The target was the phosphocarrier protein HPr from Chlamydiia, a member of a family of small bacterial phosphoryl-transfer proteins. The binding site was a largely helical face with adjoining loops, where exposed hydrophobic side chains lay among polar and charged ones.

Target sequence: MKENSNQKKTCPSQARAYFVVQNDRGIHTRPATEIVRLASQFKCDLRLNYRKIEVNARSILGILMLEAGKGARILVKAKGDDAEEAILAMKKLASEQFHIKY

Starting design, a helical minibinder of 82 residues: DKELRKLVREARKNIGNDKKFAKAAEKFIKLFLKILAKYNEKNDFKRRILIGHTEDIKDYLKDKKKAKRLLRVMEEAIKNPD

Computed backbone of the complex, before any changes:
Amino acid sequence: MKENSNQKKTCPSQARAYFVVQNDRGIHTRPATEIVRLASQFKCDLRLNYRKIEVNARSILGILMLEAGKGARILVKAKGDDAEEAILAMKKLASEQFHIKY
Amino acid sequence: DKELRKLVREARKNIGNDKKFAKAAEKFIKLFLKILAKYNEKNDFKRRILIGHTEDIKDYLKDKKKAKRLLRVMEEAIKNPD
């Protein structure tokens, strides 16, 4: 049995959290573009899960395939050194309705 | 968008033929993302990032249910691009 007492990269860096889609039209093309833009700022592997579909947060088509409407609870999964920062940024972006004014 | 509608009709026509559906859908997605990238160039958003992340669609084309979902997504994208 091997124990890792160091804070090196050998420890899995994973984070996950939910956000709720507040946009009246759900995750349509503009919110999907904002998600990709945000994901491109981070290095971690970012996935979005809704019901039975999990998609790459860097794939605008994948994000649209979620077909997430207003009120949808989206699970964000992040794996990598900046995973926690990416999760927090995604939740903040969602709380701001992906910078979309209706 | 005339061309986009053409591609959606072609995809719908071939929903039962995986190869033909995939070709029509791929053409639609490439054209759609090219158009979308043009609208986002003013915001310093990299066109390559949008286009380069379409490789995951192959997984969506393996399953008839996912293919039907892709078709629905394509139709919605045309109706209300923004």

All structures and binding effects described here were computed, and none is an experimental finding. Every mutation was made in the binder and compared with the best design so far.

## Trial 1: F32M

Phe32, in binder helix 2, only grazed target Thr29 and Leu64. F32M was predicted to impair binding, and the variant could not be placed on the target with confidence. Such light contacts explained little, but the rigid ring may have supported the binder's shape better than flexible methionine.

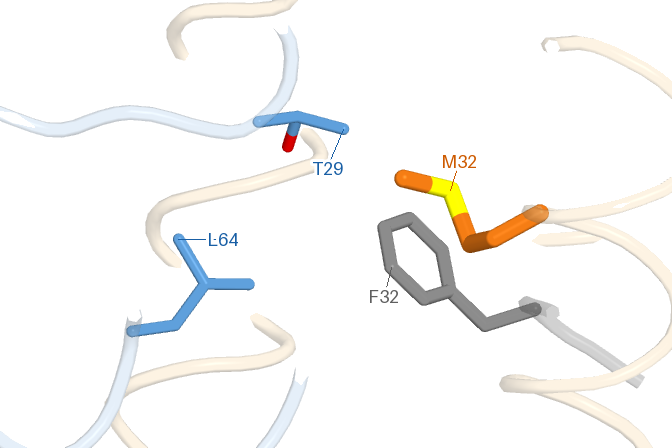
F32M beside target Thr29 and Leu64, with the old side chain in gray, the new one in orange and target residues in blue. These views use one predicted model apiece and draw its polar contacts as dashes; only those that persist from model to model count as bonds in the text.

## Trial 2: R69A

Arg69, in binder helix 5, lay against target Ile53, Met65 and Glu67, hydrogen-bonded to the backbone of Met65 and Leu66, and formed a salt bridge with Glu67. R69A was predicted to destabilize the complex, leaving no reliable pose. Alanine presumably lacked both the reach and the charged tip for these interactions.

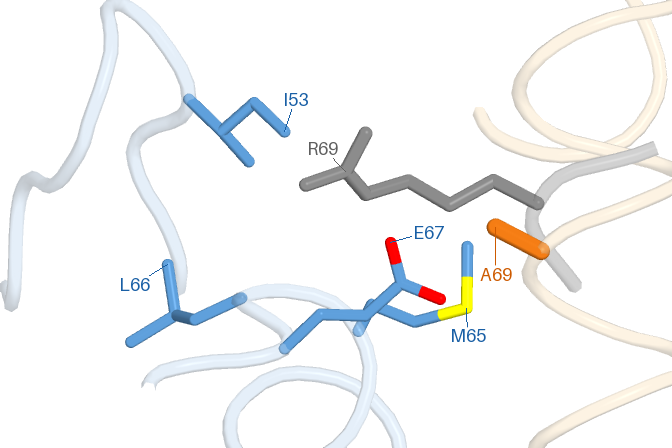
R69A with target Ile53, Met65, Leu66 and Glu67.

## Trial 3: F32I

F32I replaced the helix 2 ring that brushed target Thr29 and Leu64 with a branched side chain. The variant was predicted to bind worse, and its placement was uncertain. As with methionine, hydrophobicity alone seemed insufficient, suggesting that the ring's size or flatness mattered.

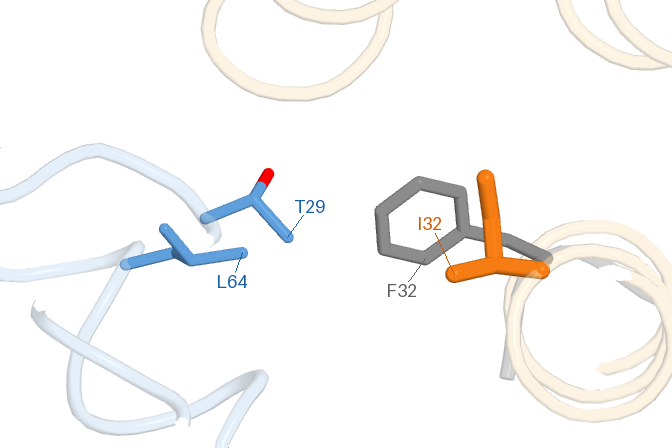
F32I near target Thr29 and Leu64, with the variant overlaid on the earlier design's pose.

## Trial 4: L36A

Leu36, in binder helix 2, rested on target Ile60. L36A was computed to be unfavorable, and no dependable pose emerged. Shortening the side chain probably left a gap in the hydrophobic packing.

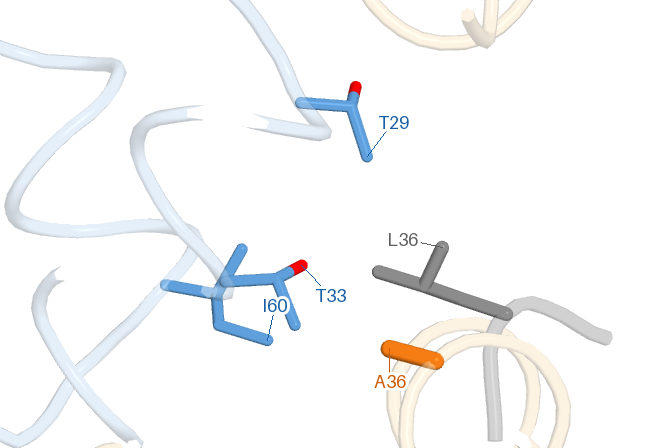
L36A with target Thr29, Thr33 and Ile60.

## Trial 5: N43D and E76R

N43D changed a binder loop and E76R changed helix 5, at positions with no lasting target contact. Together they were predicted to improve binding, and both were carried forward. Arg76 formed a salt bridge with target Glu67, Asp43 made no stable contact, and binder Asn80 lost its hydrogen bond to target Arg25. Reversing a negative charge near Glu67 plausibly helped, but neither mutation was tested alone.

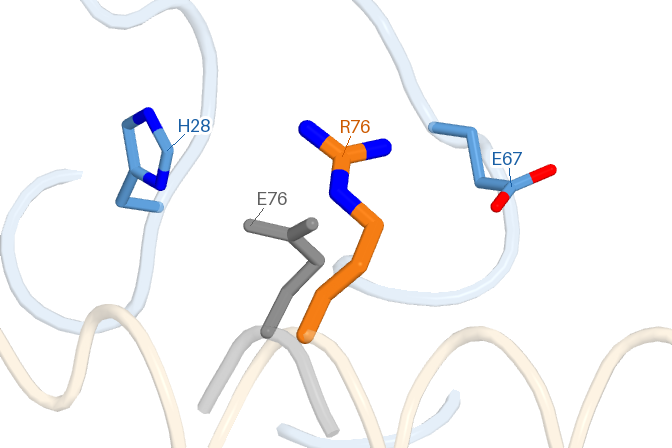
E76R with target His28 and Glu67.

## Trial 6: R69F

R69F put an aromatic ring in place of the helix 5 arginine that contacted target Ile53, Met65 and Glu67. It was predicted to destabilize the complex severely, and no trustworthy pose was found. Together with R69A, this suggested that bulk could not substitute for arginine's charge and hydrogen bonds.

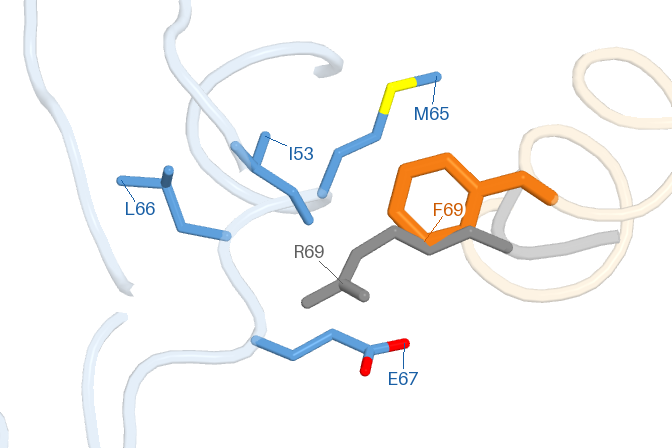
R69F with target Ile53, Met65, Leu66 and Glu67.

## Trial 7: R72E

Arg72, also in binder helix 5, leaned on target Glu67 and formed a salt bridge with it. With R72E, the binder was predicted to bind far worse, and its position became uncertain. The charge reversal likely turned attraction to Glu67 into repulsion.

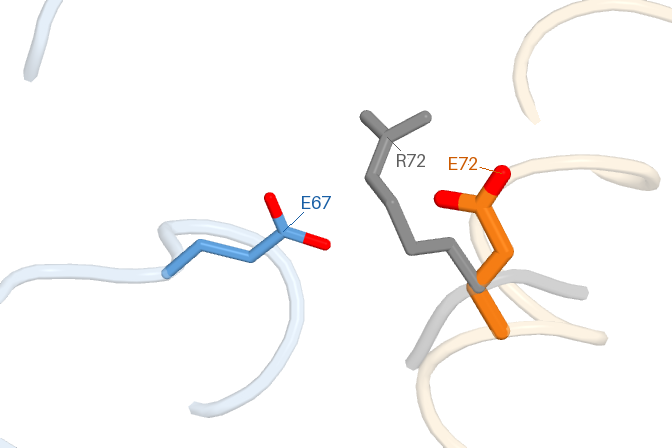
R72E with target Glu67.

## Trial 8: K46L

Lys46, in binder helix 3, had no persistent target contact. K46L was predicted to stabilize the complex and was retained. Leu46 packed against target Thr33 and Arg37. Binder Phe32 gained packing with target Leu64 and binder Phe45 with target Ser40, while binder Tyr60 left target Gly62. Leucine's shape probably suited the nonpolar parts of Thr33 and Arg37, and it removed a positive charge near that arginine.

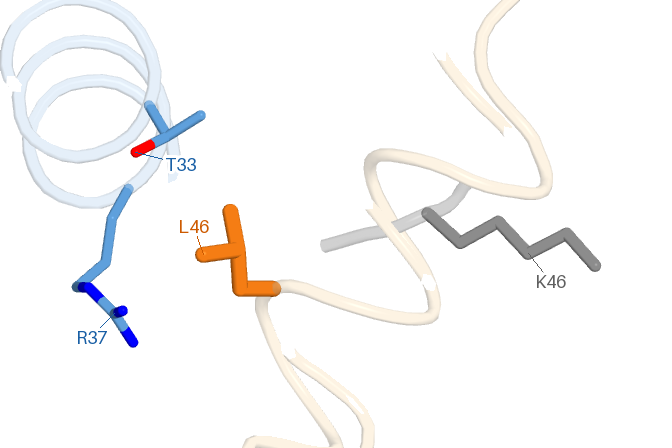
K46L with target Thr33 and Arg37, the old binder overlaid on the new pose.

## Trial 9: E55Q and I57V

Binder loop residue Glu55 hydrogen-bonded to target Ser59 and the backbone of Ile60 and Leu61, and packed against Leu61. Ile57, in helix 4, only skimmed that leucine. Combining E55Q with I57V was computed to be unfavorable. Gln55 held no steady contact, Val57 still skimmed Leu61, and binder Leu70 lost contact with it. A carboxylate may accept these hydrogen bonds better than an amide, although the valine's contribution could not be separated.

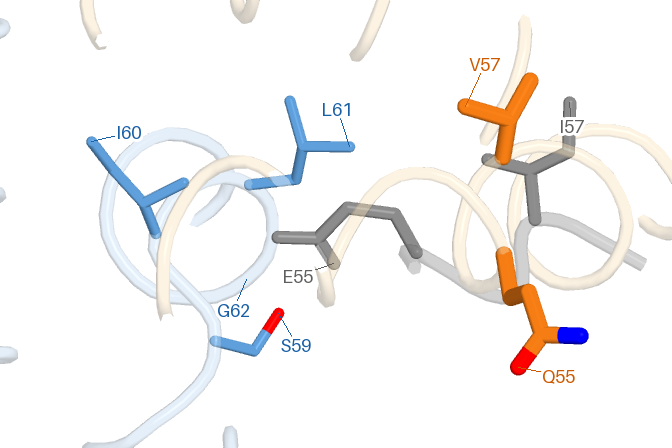
E55Q and I57V with target Ser59, Ile60, Leu61 and Gly62.

## Trial 10: L46W

L46W enlarged the helix 3 residue that sat against target Thr33 and Arg37. It was predicted to impair binding greatly. Trp46 made no lasting contact, binder Phe32 lost target Leu64, and binder Glu55 lost its hydrogen bonds to target Ser59 and Ile60. Binder Ile49 and His53 gained contacts, suggesting that the interface had shifted around a ring too large to fit.

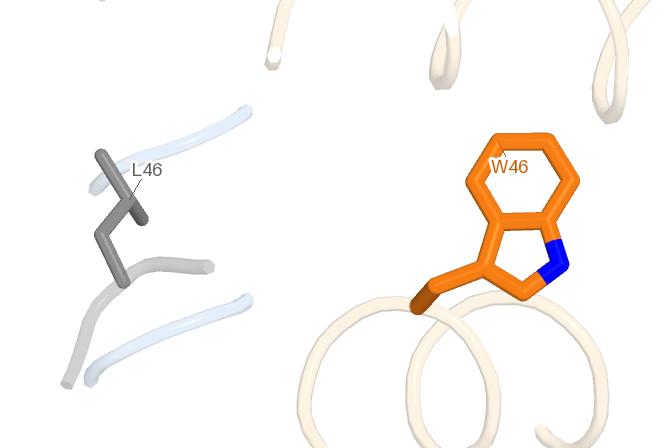
L46W, with the old binder overlaid on the new pose and no target residue near enough to draw.

## Trial 11: R76Y

Arg76, in binder helix 5, formed a salt bridge with target Glu67. The R76Y variant was predicted to bind worse. Tyr76 instead packed against target His28 and hydrogen-bonded to the backbone of Arg25. Binder Arg72 and Val73 stopped packing on Glu67, and binder Phe32 lost target Leu64. The new contacts apparently did not make up for the lost charge pairing.

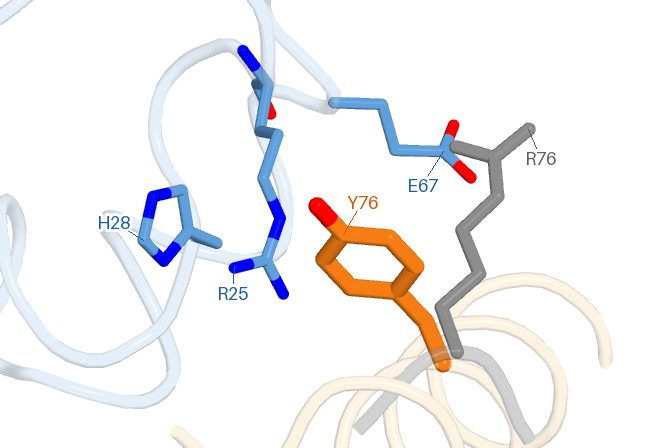
R76Y with target Arg25, His28 and Glu67.

## Trial 12: L70M

Leu70, in binder helix 5, contacted target Leu61 and Met65. L70M was computed to be strongly unfavorable. Met70 kept only Met65, and binder Glu55 lost its hydrogen bonds to target Ser59, Ile60 and Leu61, although binder Asp56 gained one to Ser59. Leucine's branched end may have held Leu61 in a way that supported the neighboring polar contacts.

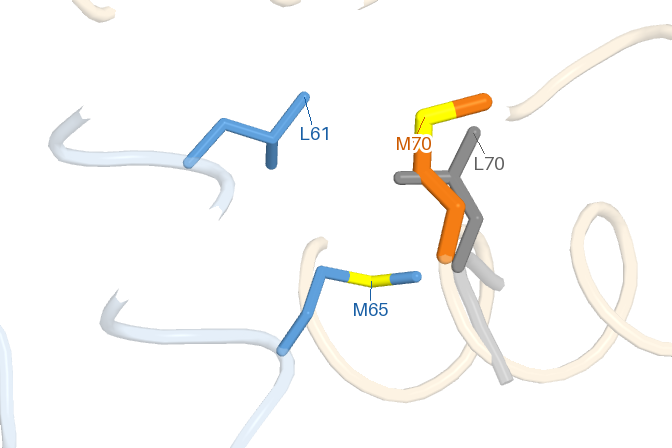
L70M with target Leu61 and Met65.

## Trial 13: L46I

L46I substituted an isomer for the helix 3 leucine lying on target Thr33 and Arg37. The mutation was predicted to destabilize the complex markedly. Ile46 kept both partners and binder His53 gained target Leu61, but the Phe32 and Glu55 contacts lost with tryptophan disappeared again. Branching nearer the backbone may have shifted the helix, implying that this position depended on exact shape.

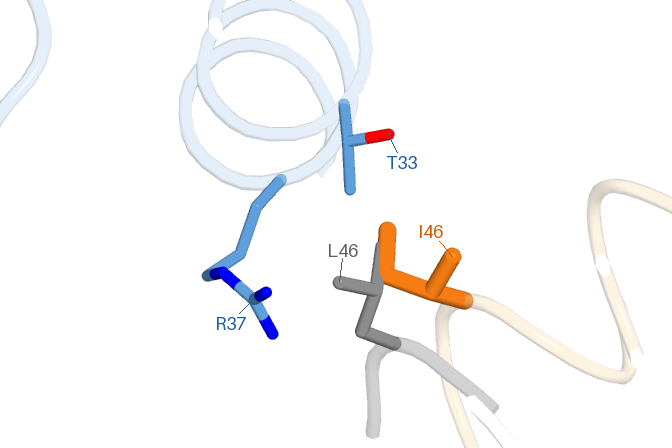
L46I with target Thr33 and Arg37.

## Trial 14: Y39N

Tyr39, in binder helix 2, had no stable target contact. The Y39N variant was predicted to bind better and became the best design so far. Asn39 also stayed clear of the target, so the contacts did not explain the gain.

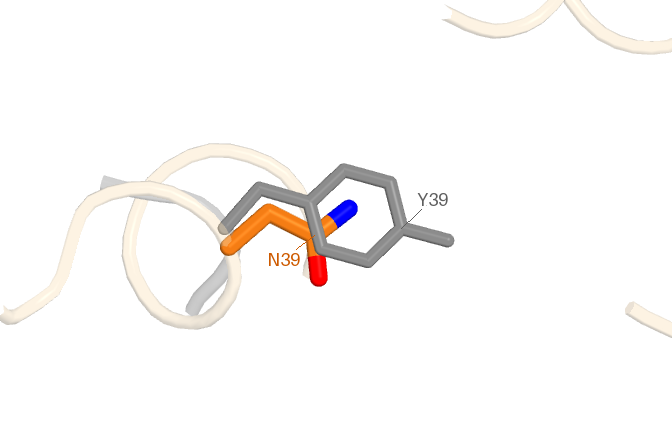
Y39N, with no target residue close enough to be shown.

## Trial 15: L36M

Leu36 of binder helix 2 now rested on target Thr29 and Thr33. L36M was predicted to impair binding. Met36 kept both threonines and reached target Ile60, while binder Phe45 lost target Arg37. The longer, more flexible chain may have fitted less snugly despite its added contact.

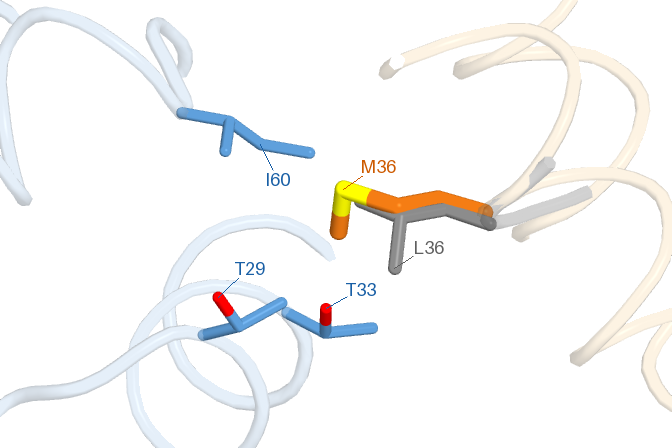
L36M with target Thr29, Thr33 and Ile60.

## Trial 16: F45E

Phe45, in binder helix 3, covered target Arg37, Ser40 and Gln41. F45E was predicted to leave binding essentially unchanged and was not adopted. Glu45 merely brushed Ser40, but binder Asn40 gained a hydrogen bond to target Arg37 and binder Leu46 reached target Val36. These gains may have offset the loss of the ring.

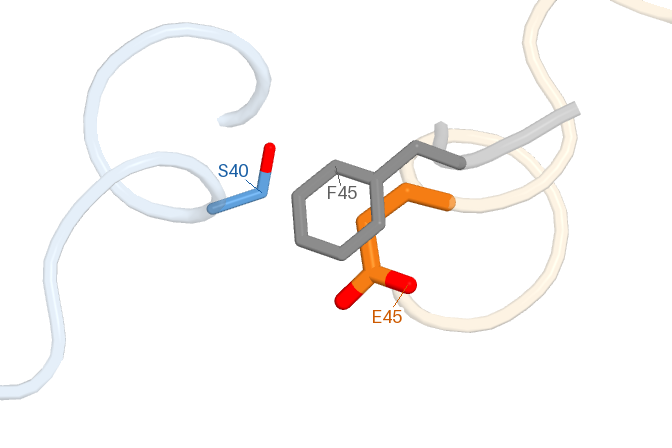
F45E with target Ser40, the old binder overlaid on the new pose.

## Trial 17: N40T

Asn40, in binder helix 2, had no persistent target contact at this stage. N40T was computed to be unfavorable. Thr40 grazed target Arg37, and binder Asp56 gained a hydrogen bond to target Ser59. In binder helix 3, Phe45 traded target Gln41 for Thr33 and Val36, Leu46 lost Thr33, and Ile49 lost Ser40. The branched threonine may have disturbed how that helix sat.

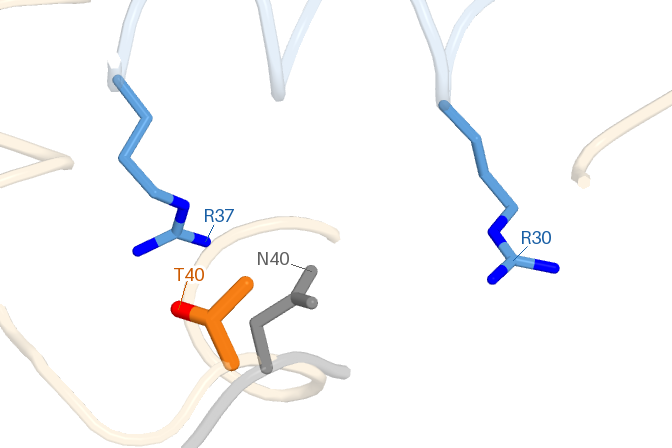
N40T with target Arg30 and Arg37.

## Trial 18: L36F

L36F enlarged the helix 2 leucine that contacted target Thr29 and Thr33. The variant was predicted to bind much worse. Phe36 added target Arg30, and binder Leu33, Asp56 and Asp82 gained contacts. However, binder Glu55 lost its hydrogen bonds to target Ser59 and Ile60, and binder Phe45 lost target Gln41. Taken with alanine and methionine, the result suggested a space closely matched to leucine.

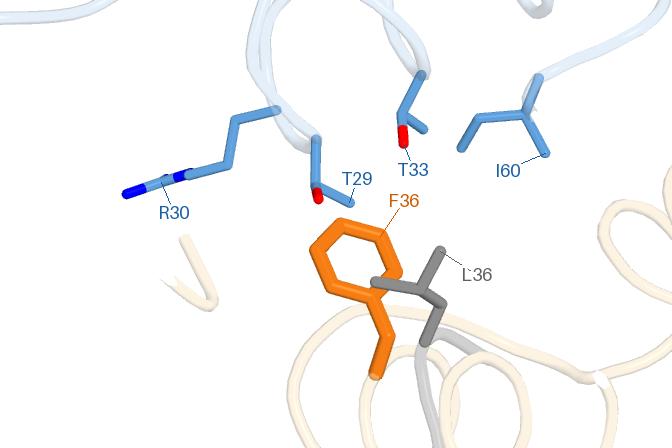
L36F with target Thr29, Arg30, Thr33 and Ile60.

## The final design

The best design overall came from trial 14 and carried Y39N, N43D, K46L and E76R. It was predicted to bind far better than the starting design, with a confidently modelled interface in which binder Asp43 formed a salt bridge with target Arg37.

Final sequence: DKELRKLVREARKNIGNDKKFAKAAEKFIKLFLKILAKNNEKDDFLRRILIGHTEDIKDYLKDKKKAKRLLRVMERAIKNPD

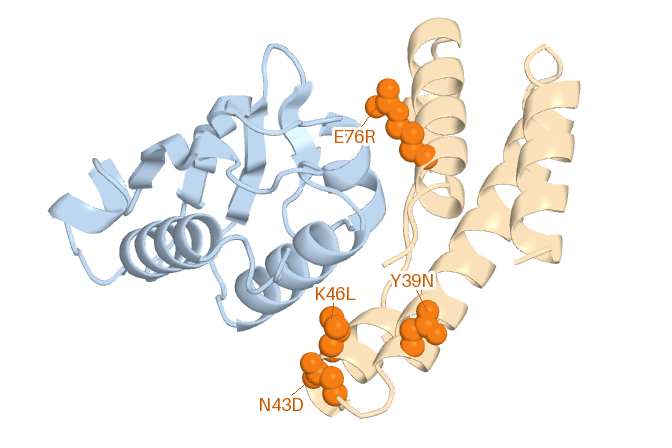
The final complex, with the target in pale blue, the binder in pale orange and side chains that differ from the start as orange spheres.

## What the predictions favored

Around target Glu67, the predictions favored arginine at binder positions 69, 72 and 76, with Arg69 also bonding to the target backbone. Neutral or acidic replacements there were computed to be unfavorable.

On the nonpolar surfaces, the predictions favored specific shapes: Leu36 and Leu46 against target Thr29, Thr33 and Arg37, Leu70 against target Leu61 and Met65, and Phe32 beside target Leu64. Even conservative replacements at these positions were predicted to impair binding, and large rings at 36 or 46 were among the changes most worth avoiding.

At target Ser59, Ile60 and Leu61, the predictions favored keeping binder Glu55 and its hydrogen bonds, which weakened in several of the poorest variants, although Glu55 was never mutated alone. Position 45 tolerated glutamate, while asparagine was preferred to tyrosine at 39 and to threonine at 40. Added contacts were a poor guide when established ones were lost elsewhere.